Biochemist: The target is the stress response translation initiation inhibitor YciH from Planctomycetota, or possibly one domain of it: MGNDDWRKLLCPKCHQLKKTCSCKSEPAAPNKSSVVRVGRETKGRRGKGVTIVSDLPLNEGGLAELATTLKSRLGTGGTVKDGRIEIQGDHRDRIVQELEGLGYRVKRAGG

The starting binder is a nanobody, numbered sequentially along its chain rather than by an antibody scheme: EVQLVESGGGVVQPGGSLRLSCVASRISVSIYAIAWYRQTPGNQRDWLATIYVNDVTRYADSVKGRFTVSRDNAKNTVYLQMNSLRPEDTALYYCRDRMYGYWGQGTLVTVSS

Co-folded model of the target and the binder:
């Protein structure tokens, strides 16, 4: 059923600000899964370097998919190399938040 | 583009059961957290349940013990099993991935005699 009335009412304000009040009703969940690591590399680089995500319990396809999602959400470049996701710039805080939202326990490098 | 499509809604009597499906495309349900919400006219969407990458589940108090979320990775589908339905469970039900946050059109559940 198309819910045109529901769509009109959905959101004067909460949808979608994401702006949404309903997004805020979700609890953060600590988890018992594998610990993933988020760090930063600046070796030989100017500026912000790259954010490195490692120890993800994903095969190559899963790593590629998650990397694509992170690049899209952050509006930046990145790649998968040697079982790690590399994201251009310093996005450690955002990436930790996103990974914790998926259910991972996250350890920061240098932290 | 990423899509989540809800189905399985319908009309059921109080005390009855329904199973809702959330079929994903362009993302793998196995690597994201997927949540269920519901909404009635004039109200915000209420969170109901989430399944996380480690298969841990969380439930809102209003549905705990009556609703169960599960995942079938081979079908790229997340389910919401709803038991002991009550008239106040009447709503438009949505699934949503936690990473992208897209909403679909929803599936309507009506609990009425």
């Amino acid at each position: 059923m198309g819910n045109d009335d529901w769509r009109k009412l959905l959101c004067p304000k909460c949808h979608q600000l994401k702006k949404t009040c309903s997004c805020k009703s979700e609890p953060a969940a600590p988890n018992k899964s594998s610990v993933v690591r988020v760090g930063r590399e600046t070796k030989g680089r100017r500026g912000k370097g790259v954010t490195i995500v490692s120890d993800l319990p994903l095969n190559e396809g899963g790593l590629a998919e998650l990397a694509t999602t992170l690049k899209s959400r952050l509006g930046t470049g990145g790649t998968v190399k040697d079982g790690r996701i590399e994201i251009q710039g310093d996005h450690r805080d955002r990436i930790v938040q996103e990974l914790e939202g998926l259910g991972y326990r996250v350890k920061r490098a240098g932290g | 583009e990423v899509q989540l499509v809800e189905s399985g809604g319908g009309v059921v009597q109080p005390g009855g059961s329904l199973r809702l499906s959330c079929v994903a495309s362009r993302i793998s349900v196995s690597i994201y957290a997927i949540a269920w919400y519901r909404q009635t006219p004039g109200n915000q969407r209420d969170w109901l349940a989430t399944i996380y990458v480690n298969d841990v589940t969380r439930y809102a108090d209003s549905v705990k013990g009556r609703f169960t979320v599960s995942r079938d990775n081979a079908k790229n589908t997340v389910y919401l099993q709803m038991n002991s339905l009550r008239p106040e469970d009447t709503a438009l039900y949505y699934c949503r991935d936690r990473m992208y946050g897209y909403w679909g059109q929803g599936t309507l559940v009506t609990v009425s005699s």

Where does it sit?

Structural biologist: Across target helices bearing Glu65, Thr69 and Leu102, and loops that include Glu26 to Pro30. All structures and outcomes here are computed, with no experimental check. Each variant is compared with the parent, the best design up to that point.

Biochemist: What does Met99Phe do, in the binder's CDR3?

Structural biologist: Met99 lies against target Thr69, Arg73, Glu98 and Leu102, and its backbone hydrogen-bonds to Arg73. The variant comes out behind in the prediction. Phenylalanine keeps those partners, but the binder shifts and its Trp47 loses target Ser25. A rigid ring probably fits less easily than flexible methionine.

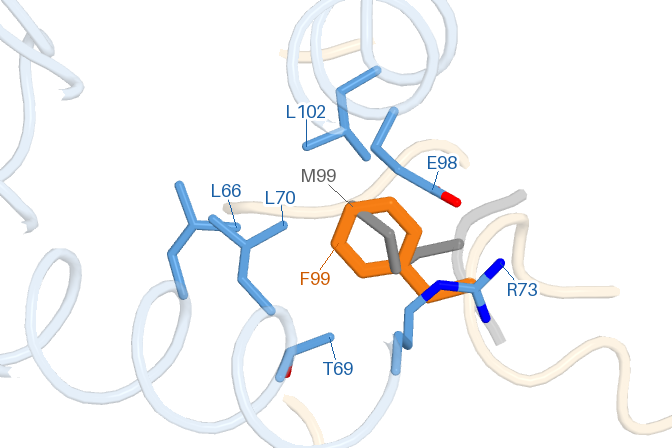
Met99Phe near target Thr69, Arg73, Glu98 and Leu102, with the old side chain gray, the new one orange and target residues blue. In every panel, a dashed line is a polar contact in that particular model; a bond that most other predictions lack is treated as absent in the text.

Biochemist: And Tyr32Asn/Val53Phe?

Structural biologist: Tyr32, in CDR1, hydrogen-bonds to target Glu65 and Thr69 and rests on Glu65 and Leu102. Val53, in CDR2, contacts target Leu102, Gly103 and Tyr104, with a backbone-to-backbone hydrogen bond to Leu102. The prediction puts this pair behind. Asn32 only grazes Leu102, while Phe53 reaches target Ser33 and Pro57 but gives up Leu102. Binder Tyr52 and Met99 also lose contacts. Either mutation could be responsible.

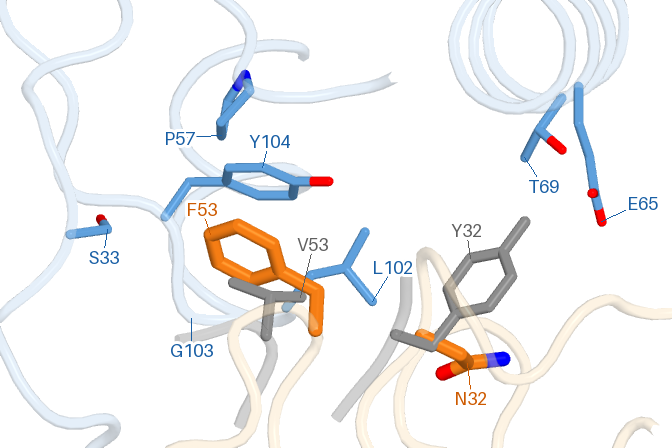
Tyr32Asn/Val53Phe with target Glu65, Thr69, Leu102 and Tyr104.

Biochemist: What about Tyr52Leu?

Structural biologist: This CDR2 tyrosine covers target Ala29, Leu102 and Gly103. Leucine falls far behind, with no reliable placement of the binder. Bridging those residues may take a broad, flat ring.

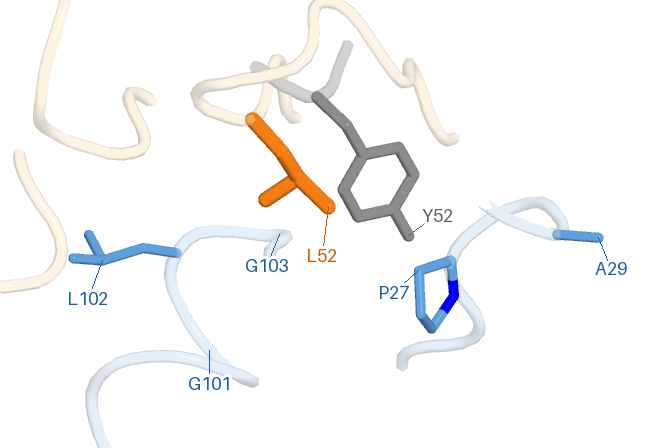
Tyr52Leu beside target Ala29, Leu102 and Gly103.

Biochemist: How does Val53Leu/Met99Phe fare?

Structural biologist: Valine and methionine both touch target Leu102. The variant lands far behind, and its position is uncertain. Since Met99Phe alone costs less, the longer leucine probably adds strain, at least in this combination.

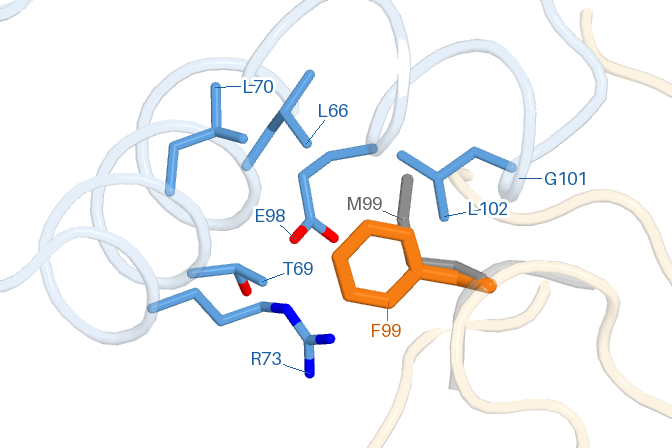
Met99Phe from this pair, among target Thr69, Arg73 and Leu102.

Biochemist: Ile31Phe, in CDR1?

Structural biologist: Ile31 nestles against target Leu58, Glu65 and Leu66. The prediction leaves this variant far behind and cannot settle on a complex. Phenylalanine is also hydrophobic, but may be too bulky for that patch.

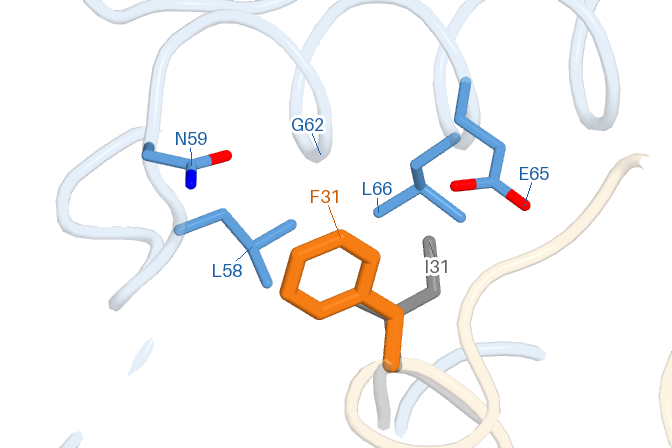
Ile31Phe near target Leu58, Glu65 and Leu66.

Biochemist: What happens with Asn54Ser?

Structural biologist: Asn54, in CDR2, just brushes target Ser33. The variant comes out level with the parent. Serine makes the same faint contact, so there seems little to lose by shortening this side chain.

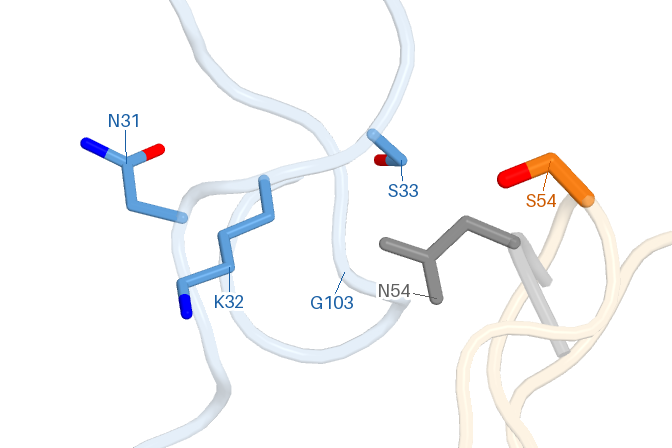
Asn54Ser next to target Lys32 and Ser33.

Biochemist: And Asn54Ile/Met99Asn?

Structural biologist: That changes both the light touch on target Ser33 and methionine's packing between the helices. It comes out far behind, without a dependable model of the complex. Short, polar asparagine may fill methionine's space poorly, but isoleucine could share the blame.

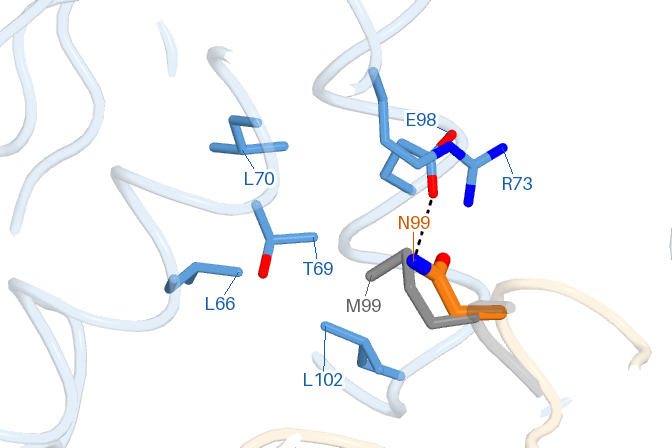
Met99Asn from this pair, with target Thr69, Arg73 and Leu102.

Biochemist: What about Ala33Val/Gly101Trp?

Structural biologist: Binder Ala33, in CDR1, sits against target Leu102, while binder Gly101, in CDR3, has no consistent partner. This variant trails far behind, and the binder cannot be placed with confidence. Valine might crowd Leu102, or replacing glycine might distort CDR3.

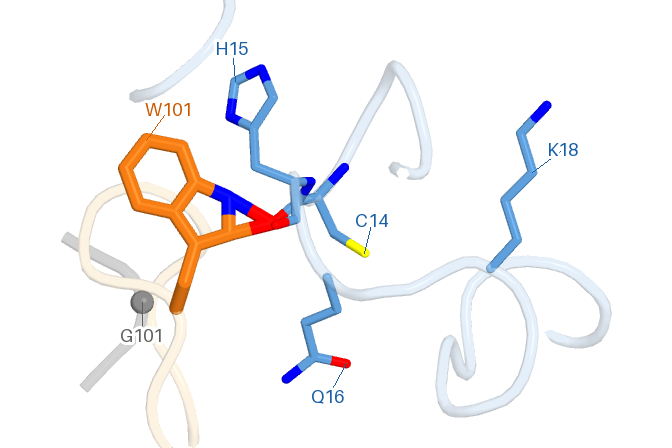
Gly101Trp from this pair, near target Cys14, His15, Gln16 and Lys18.

Biochemist: What does Ser28Thr/Arg58Gln do?

Structural biologist: Ser28, in CDR1, hydrogen-bonds to target Glu65 through backbone and side chain. Arg58, in CDR2, skims target Ala29 and Pro30. The pair comes out ahead in the prediction and becomes the parent. Thr28 keeps both bonds, Gln58 settles against target Pro27, and framework Trp103 gains contact with target Ser22. Threonine may steady CDR1, and neutral glutamine may suit the proline-rich loop, but their contributions cannot be separated.

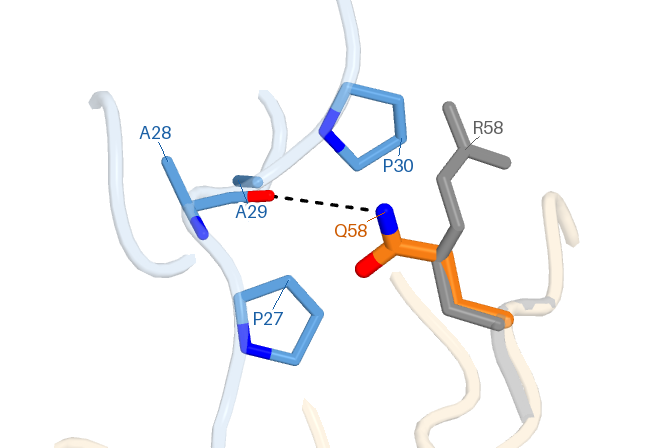
Arg58Gln from this pair, along target Pro27, Ala28, Ala29 and Pro30.

Biochemist: Tyr100Phe, in CDR3?

Structural biologist: In this parent, Tyr100 leans on target Thr69. The prediction is about even, so tyrosine stays. Phenylalanine keeps that contact, suggesting the hydroxyl is dispensable. Elsewhere, binder Arg45 and Asn54 gain hydrogen bonds to target Ser22 and Ser33 respectively, while binder Met99 loses Glu98 and Trp103 loses Ser22.

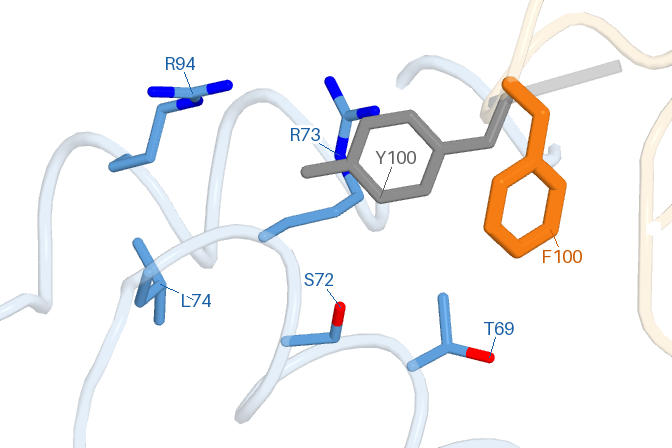
Tyr100Phe near target Thr69, Ser72 and Arg73.

Biochemist: How about Ile27Leu/Ala33Leu?

Structural biologist: Both are in CDR1, where Ile27 hardly meets target Glu65 and Ala33 abuts target Leu102. The variant drops far behind, with no trustworthy arrangement. Crowding at Leu102 is plausible, though leucine at 27 could also reshape the loop.

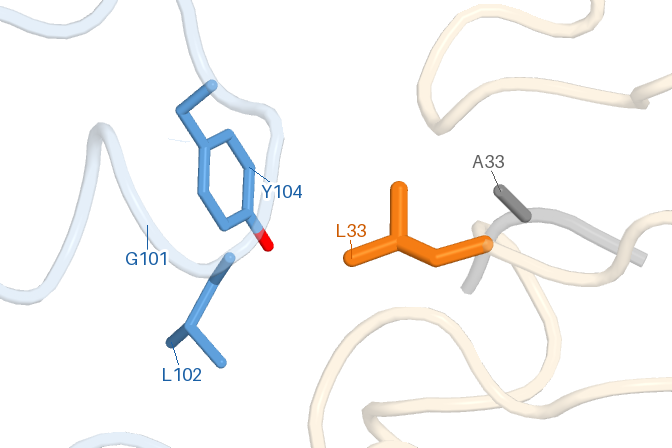
Ala33Leu from this pair, facing target Gly101, Leu102 and Tyr104.

Biochemist: And Ala33Phe/Tyr100Trp?

Structural biologist: The old residues touch target Leu102 and Thr69, respectively. Again the variant is far behind and the complex unresolved. Every enlargement of Ala33 so far fits the idea of a tight space, but each comes with another mutation.

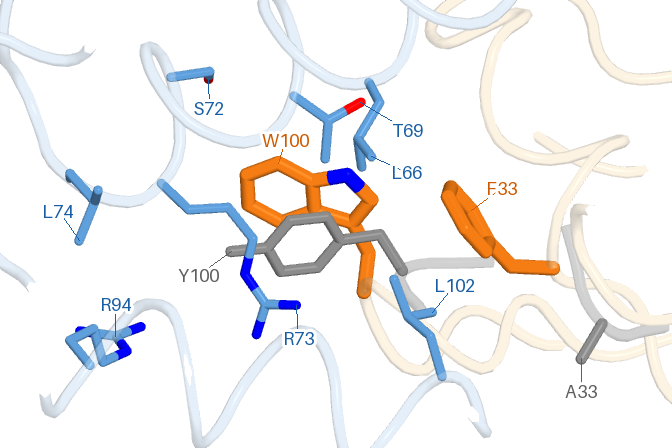
Ala33Phe/Tyr100Trp with target Thr69, Arg73 and Leu102.

Biochemist: What about Ile27Glu?

Structural biologist: Ile27 has only that glancing contact with target Glu65. Even so, glutamate comes out far behind, with no secure placement. Direct contacts don't explain it. Isoleucine may support CDR1's shape, and a negative charge could repel Glu65.

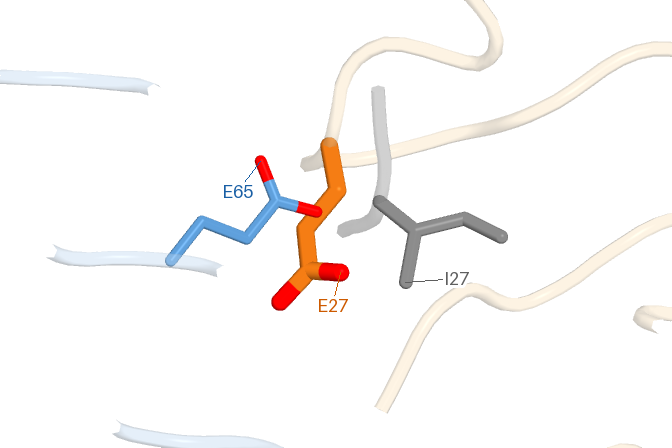
Ile27Glu near target Glu65, with the variant laid onto the parent's pose.

Biochemist: What does Tyr52Phe do?

Structural biologist: Tyr52 now spans target Ala29, Pro30, Leu102 and Gly103. The variant ties with the parent, which is retained. Phenylalanine keeps all those contacts. Taken with the leucine result, that suggests the ring matters more than the hydroxyl.

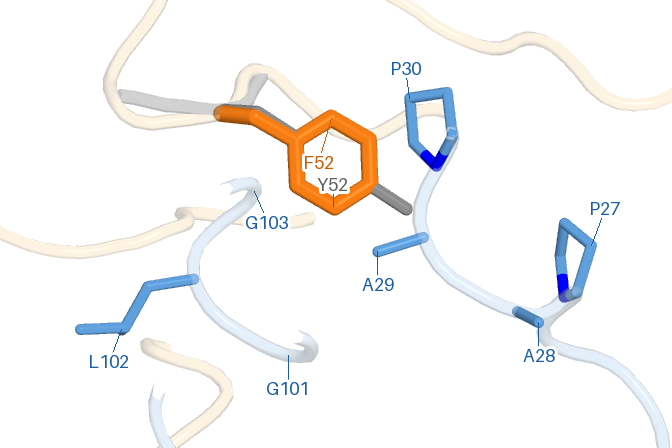
Tyr52Phe against target Ala29, Pro30, Leu102 and Gly103.

Biochemist: And Tyr32Ala?

Structural biologist: Tyr32 hydrogen-bonds to target Glu65 and Thr69 while lying against Glu65 and Leu102. The prediction puts alanine far behind. Only a trace of the Leu102 contact remains, and binder Thr28 loses its backbone bond to Glu65, although binder Arg45 gains one to target Ser22. Tyrosine probably anchors CDR1 by combining reach, a ring and a hydroxyl, which neither alanine nor asparagine can match.

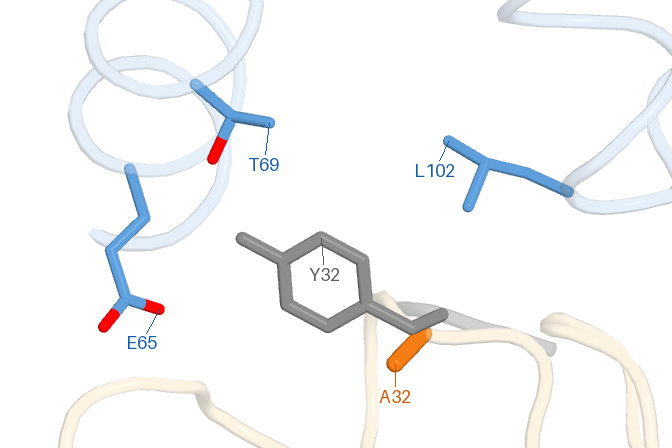
Tyr32Ala with target Glu65, Thr69 and Leu102.

Biochemist: What about Asn54Gln?

Structural biologist: Here Asn54 lightly touches target Lys32 and Ser34. Glutamine comes out ahead and is carried forward. It hydrogen-bonds to both the backbone and side chain of Ser34. Its extra methylene probably brings the amide within reach, whereas asparagine and serine tend to fall short.

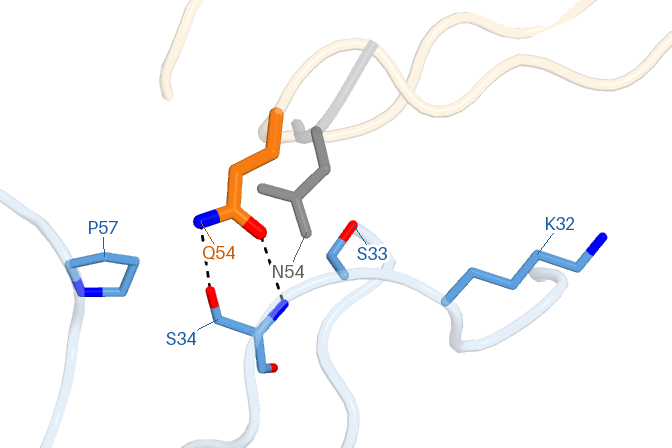
Asn54Gln beside target Lys32, Ser33 and Ser34.

Biochemist: Which design is best overall?

Structural biologist: Ser28Thr/Asn54Gln/Arg58Gln, which comes out far ahead of the start and has a confidently predicted interface: EVQLVESGGGVVQPGGSLRLSCVASRITVSIYAIAWYRQTPGNQRDWLATIYVQDVTQYADSVKGRFTVSRDNAKNTVYLQMNSLRPEDTALYYCRDRMYGYWGQGTLVTVSS

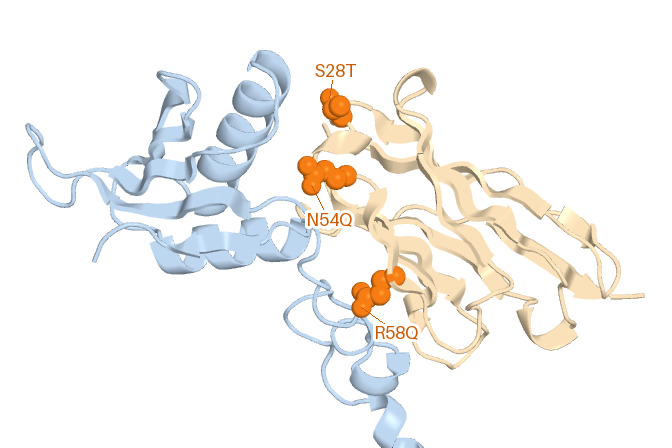
The final complex, with the target pale blue, the binder pale orange and the side chains that differ from the start as orange spheres.

Biochemist: So what does this target want from a binder?

Structural biologist: The predictions favor closely fitted packing around target Leu102: tyrosine at binder position 32, tyrosine or phenylalanine at 52, flexible methionine at 99, and probably small alanine at 33 and compact valine at 53. Nearby, Ile31 suits target Leu58 and Leu66, and either tyrosine or phenylalanine at 100 suits Thr69.

Polar contacts surround that core. Binder Thr28 and Tyr32 hydrogen-bond to target Glu65. Target Glu26 takes a salt bridge from binder Arg98 and hydrogen bonds from Tyr37 and Thr50, while binder Trp47 lies along the same loop, though no variant tests those four positions. The gains come at the edges, from glutamine at 54 reaching target Ser34 and from Thr28 together with Gln58.

The predictions disfavor phenylalanine at 31 or 99, losing the ring at 32 or 52, and glutamate at 27. Larger residues at 33 and 53 also look risky, though that evidence comes only from paired mutations.